Side-chain swaps in a minibinder against MarR

The target was the DNA-binding transcriptional repressor MarR, from Eubacteriales.

Target sequence: MQSTYILSRKIQKLSNTITQRRNRDLKKLGLTAEQADALLFFHAHPESAAADLKTHLSVTHQAARAIVERMVNKGLLITRVSSHDARYKVVTLTAQGEELHETMQRNCTDFGDVLLDHISAEERDTLLKLITQTLDNLKNS

Starting binder sequence: MLSRPERVRRFLRVARRAIRAGAREIRRLPPRDRSLGMRALFRAIIRLGRRLGVPELTNEEQARLYEAIEREVRR

Structure prediction before any mutation:
């Protein structure tokens, strides 16, 4: 089997394994993948509205609103009136939402430690450069 | 013994000085960084409440806390 084919298959298997572990961790937190993505989005983009989630996740307006409403009902998000425009409602994380985000970040760090165990800092830098190059190759193809 | 609503109200009165001081520091930040500053202040106030044994704030109470912080930052 050619080395390029073996590498491609190993990358695919690695990606699938990462996804399976993420979904497992999210299930323990009571989050769907969409809810986890929404939590990350609103944490990273303060002062955003539910409509901004629509564009970020590439979902319908109704779906974006439903995701936010479910997360409000879970106590992870709140909406408040923007000080810039009384008609504009911004979505922010509750204290529980912030704690869940912190747990998600710790799970990500712990996973990174497992993934890169026995790999030196120089090797990690090289791996990052090589993966980035392969991604760029596909983006430009 | 104070009721839950009374304990929360007392805490928010005590926290007002911390909110004003934190908001003053946030106003020194570039406008694009102020939302992050407000989030940090909100979390600090929540941690203070937990340290003092204040019951967890409801979503509505947390929204009001965010709004109070924002008002002080906009001064």
């Amino acid at each position: 089997m050619q080395s390029t084919y073996i590498l491609s298959r190993k990358i695919q298997k690695l990606s699938n394994t990462i996804t399976q572990r993420r979904n497992r961790d999210l299930k323990k937190l009571g989050l769907t993948a969409e809810q986890a993505d929404a939590l990350l989005f609103f944490h990273a983009h303060p002062e955003s509205a539910a409509a901004d989630l629509k564009t970020h996740l590439s979902v319908t307006h109704q779906a974006a609103r439903a995701i936010v409403e479910r997360m409000v009902n879970k106590g992870l998000l709140i909406t408040r009136v923007s000080s810039h425009d009384a008609r504009y409602k911004v979505v922010t994380l509750t204290a529980q939402g912030e704690e869940l985000h912190e747990t998600m970040q710790r799970n990500c760090t712990d996973f990174g430690d497992v993934l890169l165990d026995h790999i030196s800092a120089e090797e990690r830098d090289t791996l990052l450069k090589l993966i980035t190059q392969t991604l760029d190759n596909l983006k430009n193809s | 013994m104070l009721s839950r609503p009374e304990r929360v109200r007392r805490f928010l009165r005590v926290a007002r000085r911390a909110i004003r001081a934190g908001a003053r520091e946030i106003r020194r930040l570039p406008p694009r960084d102020r939302s992050l500053g407000m989030r940090a202040l909100f979390r600090a106030i929540i941690r203070l409440g937990r340290r003092l044994g204040v019951p967890e704030l409801t979503n509505e109470e947390q929204a009001r806390l965010y709004e109070a912080i924002e008002r002080e930052v906009r001064r």

All structures and binding effects described here were computed, and none was measured.

1. The first candidate swapped the binder's Arg50 to Glu in helix 2 and Ala63 to Gly in helix 3. Arg50 had formed a salt bridge with target Glu99, while Ala63 only grazed target Ile78. Basically, the pair pushed predicted binding downward, and the starting design stayed the baseline. No reliable pose emerged, but Glu50 would plausibly repel Glu99, and glycine tends to loosen a helix.

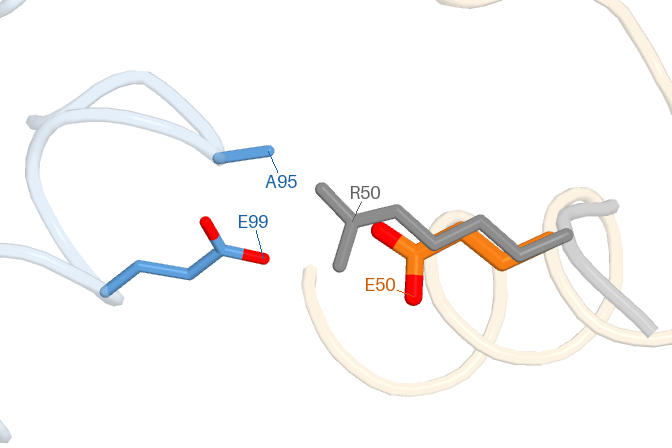
Arg50 to Glu near target Ala95 and Glu99, with the old side chain gray, the new one orange and target residues blue. The close-ups each come from a single predicted structure, whose polar contacts are dashed; the description keeps to bonds found in a majority of the models.

2. Next came Tyr66 to Glu and Glu70 to Lys, both in binder helix 3. Tyr66 had rested against target Ile78, Arg80 and Thr92. Glu70 had a salt bridge to target Arg80 and a hydrogen bond to Ser83, though it sat near the like-charged Glu47. In terms of predicted binding, this candidate was far inferior to the baseline. Its placement was uncertain; likely costs were the missing ring and a positive charge facing Arg80.

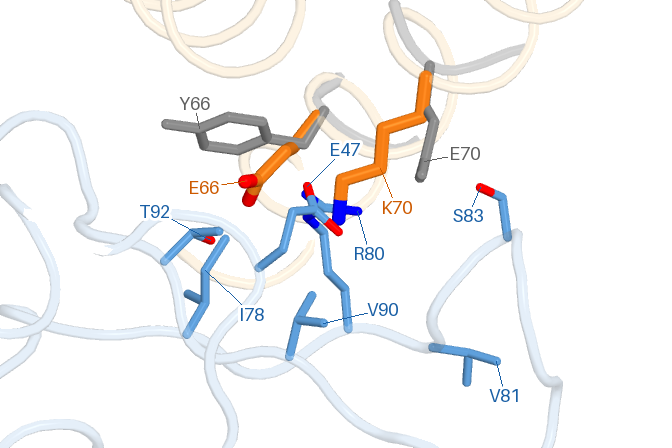
Tyr66 to Glu and Glu70 to Lys, overlaid on the earlier pose, with target Glu47, Ile78, Arg80, Ser83 and Thr92.

3. This candidate combined Arg43 to His with Tyr66 to Phe. Arg43, in binder helix 2, had leaned on target Glu98 and paired with Glu102, while Tyr66 covered the target strands around Thr92. The effect on computed binding was strongly negative. With no dependable pose, the lost salt bridge and the lost tyrosine hydroxyl both remained possible causes.

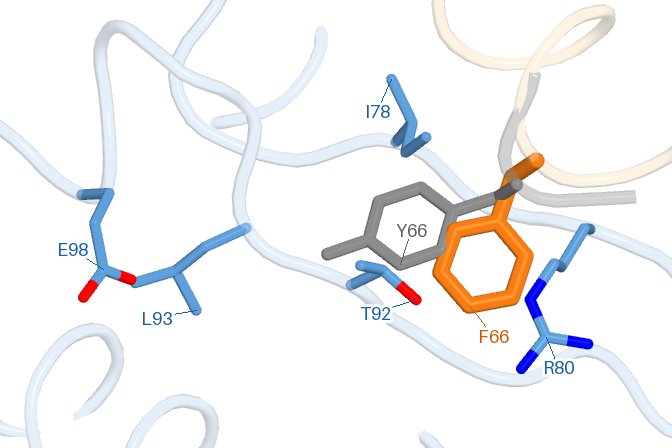
Tyr66 to Phe among target Ile78, Arg80, Thr92 and Leu93.

4. In binder helix 3, Asn59 to Met was paired with Glu70 to His. Asn59 had touched target Ile78, and Glu70 had held target Arg80 and Ser83. Note on this pair: predicted binding went down. The complex could not be modelled with confidence, but a mostly neutral histidine would be a poor substitute for an acid beside Arg80.

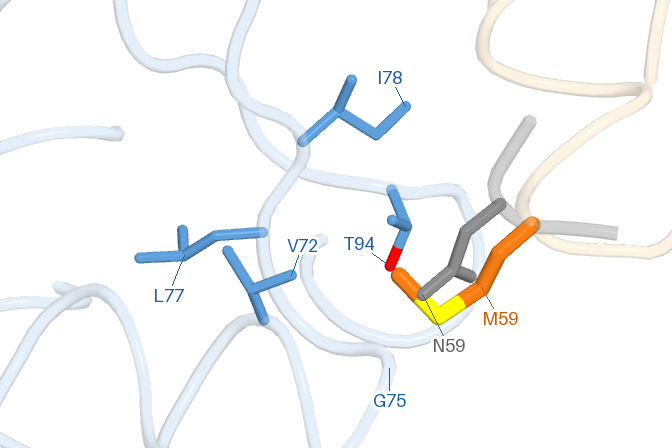
Asn59 to Met near target Val72, Gly75, Ile78 and Thr94.

5. The same binder positions changed again, as Asn59 to Gly and Glu70 to Lys, at the contacts with target Ile78, Arg80 and Ser83. Basically, these swaps pushed modelled binding sharply downward. No trustworthy contacts could be read. Repulsion between Lys70 and target Arg80 was a reasonable suspect, perhaps compounded by a flexible glycine in the helix.

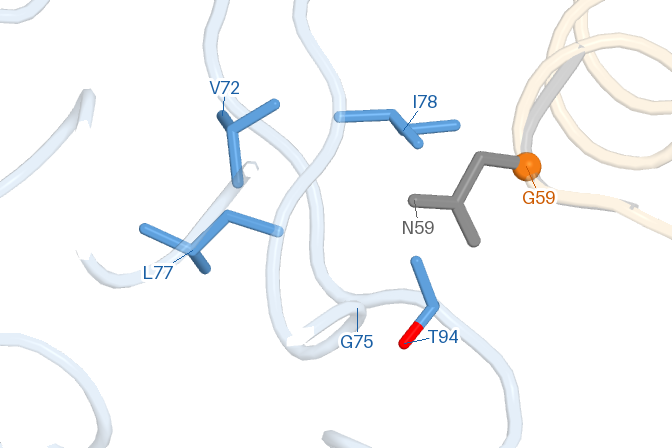
Asn59 to Gly, overlaid on the earlier pose, near target Val72, Gly75, Ile78 and Thr94.

6. Here the binder took Arg39 to Ala and Ala63 to Leu. Arg39, in helix 2, had lain against target His43 and Glu98, hydrogen bonding to the backbone of the first and forming a salt bridge with the second. Ala63 had scarcely reached target Ile78. For binding the target, the candidate was predicted to be inferior to the baseline. Its pose was unresolved, though alanine could hardly have replaced arginine's long polar reach.

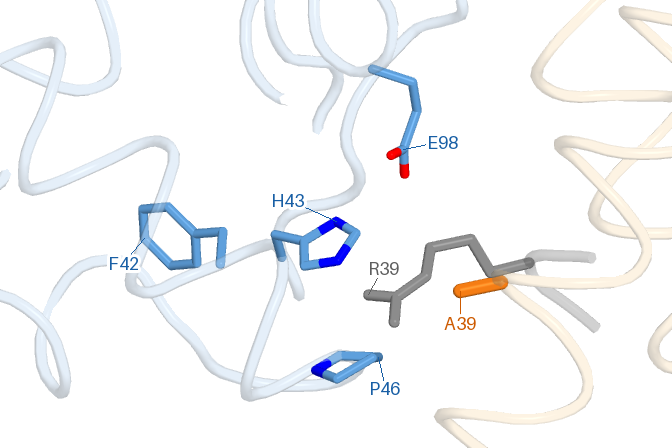
Arg39 to Ala beside target His43, Pro46 and Glu98.

7. Ile46 to Met, in binder helix 2, came with Glu70 to Gln. Ile46 had sat against target Ala95, and Glu70 had paired with target Arg80. The predicted effect on binding was strongly negative, and no clear pose resulted. Glutamine keeps glutamate's size without its charge, which again suggested that the acid mattered, although the more flexible methionine may have contributed.

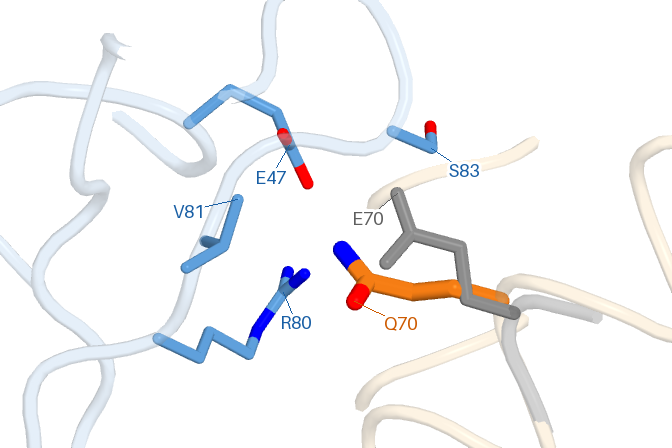
Glu70 to Gln, overlaid on the earlier pose, with target Glu47, Arg80 and Ser83.

8. The binder next took Tyr66 to Trp and Glu70 to Asp. The old ring had covered target Ile78, Arg80 and Thr92, and the old acid had engaged Arg80 and Ser83 close to Glu47. Note on these swaps: computed binding went up, and both entered the baseline. Trp66 covered the same target residues. Asp70 kept the salt bridge and the Ser83 hydrogen bond, added one to the Ser83 backbone, and was no longer close to Glu47. A broader ring, a shorter acid with less repulsion, or both could explain the gain.

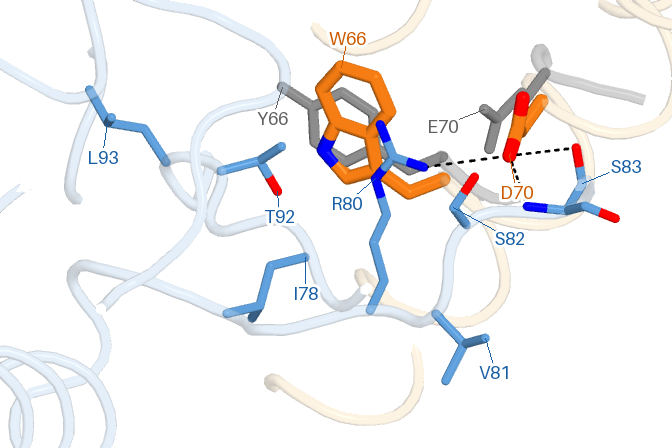
Tyr66 to Trp and Glu70 to Asp against target Ile78, Arg80, Ser83 and Thr92.

9. On that baseline came Gln62 to Arg and Trp66 to Phe. Gln62, in binder helix 3, had contacted target Thr94 and hydrogen bonded to the Ala95 backbone, while Trp66 lay across the target strands. Basically, the pair drove predicted binding steeply downward, leaving no reliable pose. Phe66 had now appeared in two poor candidates, hinting that a ring alone was insufficient, but arginine may also have crowded position 62.

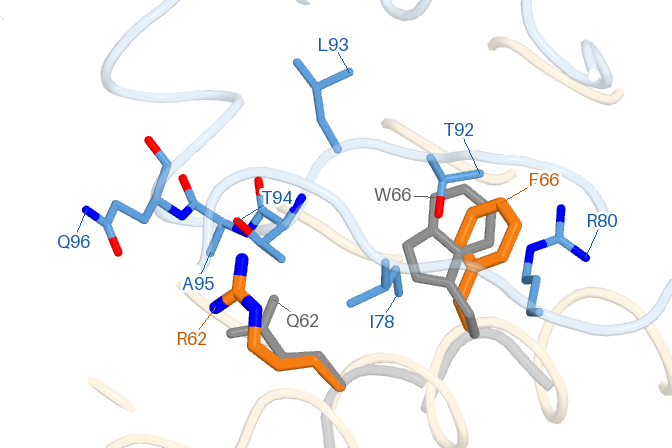
Gln62 to Arg and Trp66 to Phe, overlaid on the earlier pose, with target Ile78, Arg80, Thr92, Thr94 and Ala95.

10. Two binder neighbours changed together, Gln62 to Tyr and Ala63 to Arg. Gln62 had met target Thr94 and Ala95, and Ala63 had brushed target Ile78. In terms of expected binding, the result was far inferior to the baseline. The geometry was uncertain, but two bulky side chains may have kept helix 3 from settling against the target.

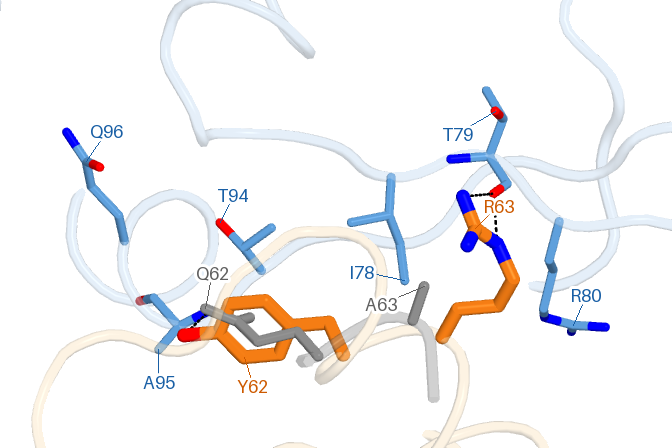
Gln62 to Tyr and Ala63 to Arg near target Ile78, Thr79, Thr94 and Ala95.

11. This candidate carried Arg43 to Leu and, near the end of binder helix 3, Arg74 to Tyr. Arg43 had contacted target Glu98 and Glu102, and Arg74 had hydrogen bonded to Ser83 and His84 in a target loop. The effect on modelled binding was strongly positive, and both swaps were carried forward. Leu43 still lay against Glu98 without the Glu102 salt bridge, and Tyr74 rested on His84 without the old hydrogen bonds. Less flexible side chains that pack well may have outweighed exposed polar contacts, though neither swap was tested alone.

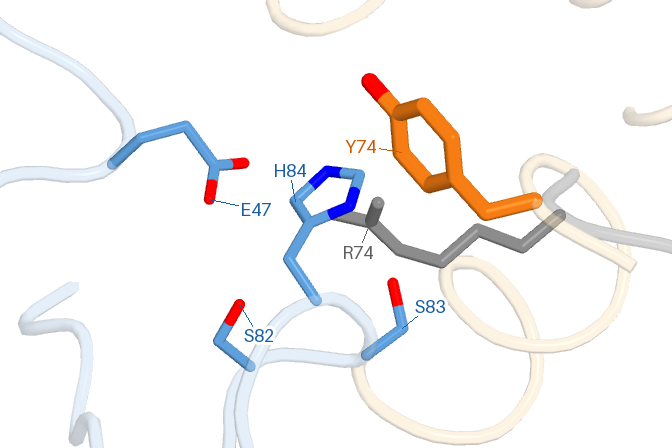
Arg74 to Tyr beside target Ser82, Ser83 and His84.

12. Leu36 to Tyr, in binder helix 2, was combined with Ala63 to Leu. Leu36 had made no consistent target contact, and Ala63 had just skimmed target Ile78 and Thr79. Note on this combination: predicted binding stayed about level, so the baseline was kept. Tyr36 hydrogen bonded to the target Ala44 backbone and touched Pro46, Leu63 reached target Ile78 and Arg80, and binder Ser35 met target Glu47. However, binder Arg39 lost its salt bridge to target Glu98 and binder Phe42 left target Ala95, so gains and losses may have cancelled.

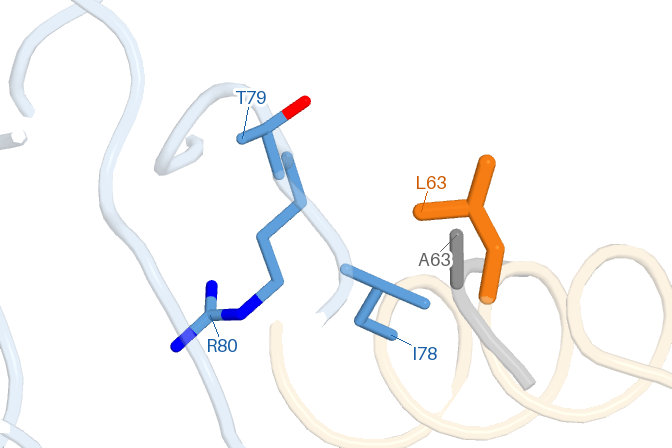
Ala63 to Leu beside target Ile78, Thr79 and Arg80.

13. The binder then took Arg39 to Lys and Gln62 to His. Arg39 had engaged target His43 and Glu98, and Gln62 had engaged target Thr94 and Ala95. Basically, the swaps pushed computed binding far downward. Both new residues kept the old polar bonds, with Lys39 shifting its packing to target Pro46 and His62 also touching target Ile78. Elsewhere, binder Ser35 and Leu36 gained packing while binder Phe42 and Asp70 lost some. These contacts did not explain so large a drop.

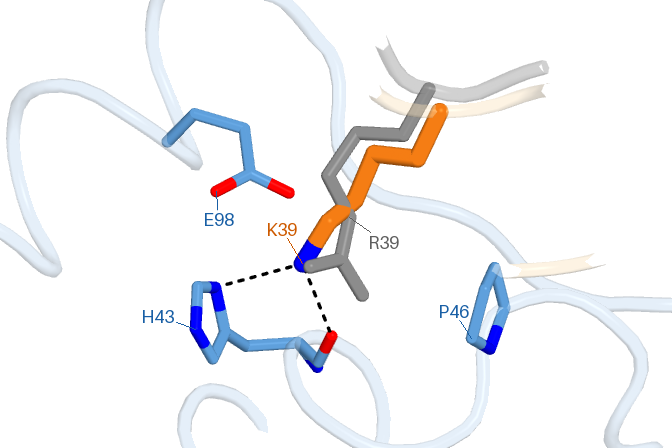
Arg39 to Lys with target His43, Pro46 and Glu98.

14. Asn59 to Ala and Gln62 to Ser shortened two side chains in binder helix 3. Asn59 had touched target Ile78 and, in this baseline, hydrogen bonded to the Val72 backbone; Gln62 had met target Thr94 and Ala95. For binding the target, the candidate was predicted to be superior, and it became the baseline. Ser62 preserved the Thr94 contact and the Ala95 backbone bond, while Ala59 made only glancing contact. Binder Ser35, Leu36 and Phe42 gained packing against target Glu47, Pro46 and Thr94 respectively, although Arg39 let go of target Glu98. Smaller residues may have let the helices seat better.

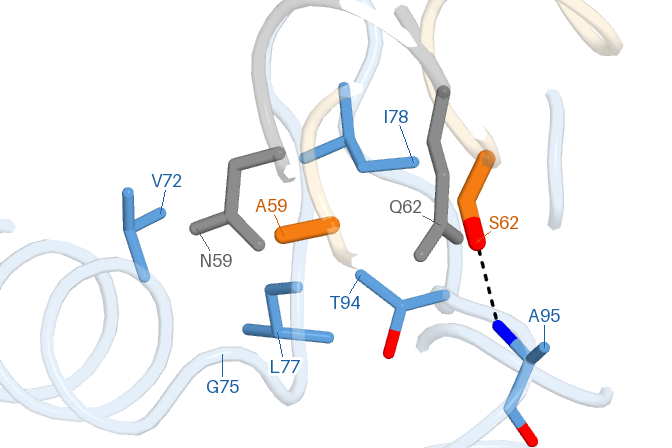
Asn59 to Ala and Gln62 to Ser near target Val72, Ile78, Thr94 and Ala95.

15. Arg39 to Tyr was paired with Glu56 to Arg in a binder loop. Arg39 had hydrogen bonded to target His43 and touched Pro46, while Glu56 lay against target Ala95 and Gln96, near the like-charged Glu99. The predicted effect on binding was strongly negative. No convincing pose was found, so any benefit of reversing the charge near Glu99 was presumably outweighed by disturbing the His43 bonds or the loop's packing.

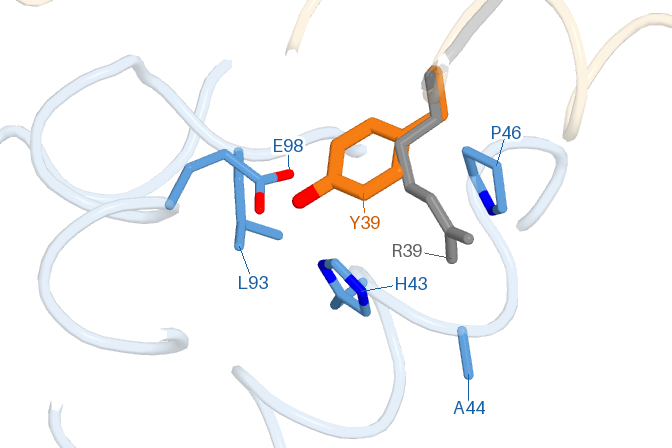
Arg39 to Tyr, overlaid on the earlier pose, with target His43, Ala44, Pro46 and Glu98.

16. Leu36 to Tyr returned alongside Arg39 to His. Both old binder residues had touched target Pro46, and Arg39 had also bonded to target His43. Note on these two: modelled binding fell a long way, with no settled pose. Since Tyr36 had been tolerated in candidate 12, suspicion fell more on the loss of arginine, though the baseline had changed since then.

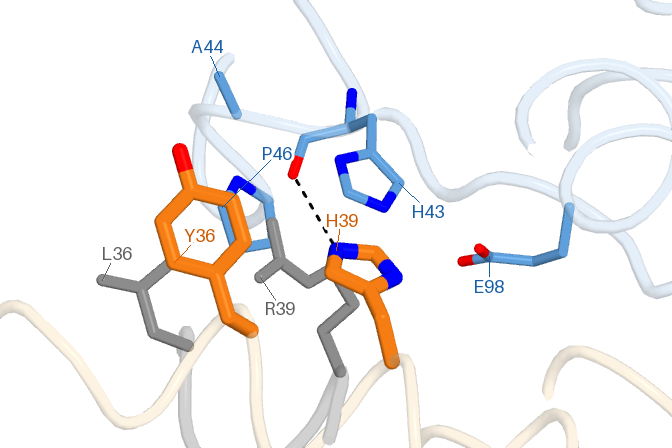
Leu36 to Tyr and Arg39 to His near target His43, Ala44, Pro46 and Glu98.

17. Leu43 to Tyr came with Trp66 to Leu. Binder Leu43 had rested on target Glu98. In this baseline, Trp66 lay against target Arg80 and Thr92 and hydrogen bonded to Thr92 and the Leu93 backbone. Basically, the pair sent predicted binding sharply downward. New contacts were uncertain, but leucine lacks both the broad face and the hydrogen-bonding group of tryptophan, a likely cost whatever Tyr43 did.

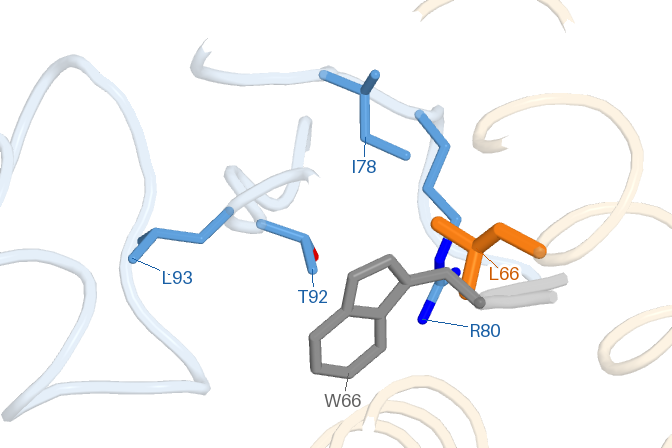
Trp66 to Leu among target Ile78, Arg80, Thr92 and Leu93.

The best design was candidate 14, predicted to bind far better than the start and modelled with a confident interface. It carried Arg43 to Leu, Asn59 to Ala, Gln62 to Ser, Tyr66 to Trp, Glu70 to Asp and Arg74 to Tyr.

Final binder sequence: MLSRPERVRRFLRVARRAIRAGAREIRRLPPRDRSLGMRALFLAIIRLGRRLGVPELTAEESARLWEAIDREVYR

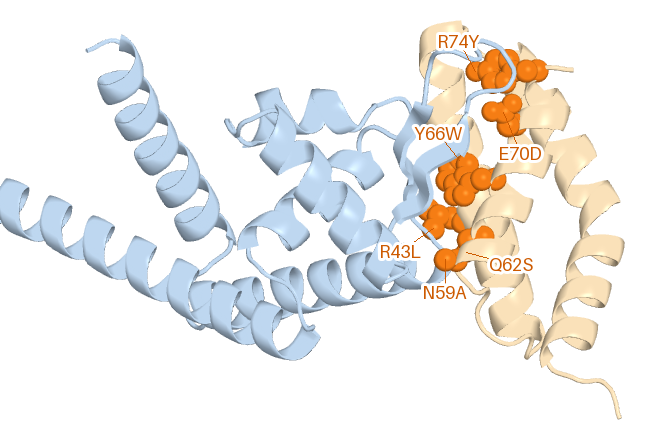
The whole final complex, with the target pale blue, the binder pale orange and side chains that differ from the start as orange spheres.

Because swaps always came in pairs, the preferences at single positions are inferences. On binder helix 3, the predictions favored a large ring with a polar group at 66, with Trp covering target Arg80 and Thr92, and an acid at 70, with Asp holding target Arg80 and Ser83. They also favored Tyr74 against target His84, and small Ala59 and Ser62 together, the serine bonding to the target Ala95 backbone.

On binder helix 2, they favored keeping Arg39 against target His43 and Pro46, and a nonpolar patch of Phe42, Leu43 and Ile46 over the target surface around Ala95 and Glu98. Binder Arg47 and Arg50 completed the final interface with salt bridges to the acidic patch at target Glu99 and Glu102.

The swaps to avoid were those seen only in candidates with weaker predicted binding, chiefly any tested replacement of Arg39, a neutral or positive residue at 70, Phe, Leu or Glu at 66, bulky residues at 62, an acid at 50, and glycine in helix 3.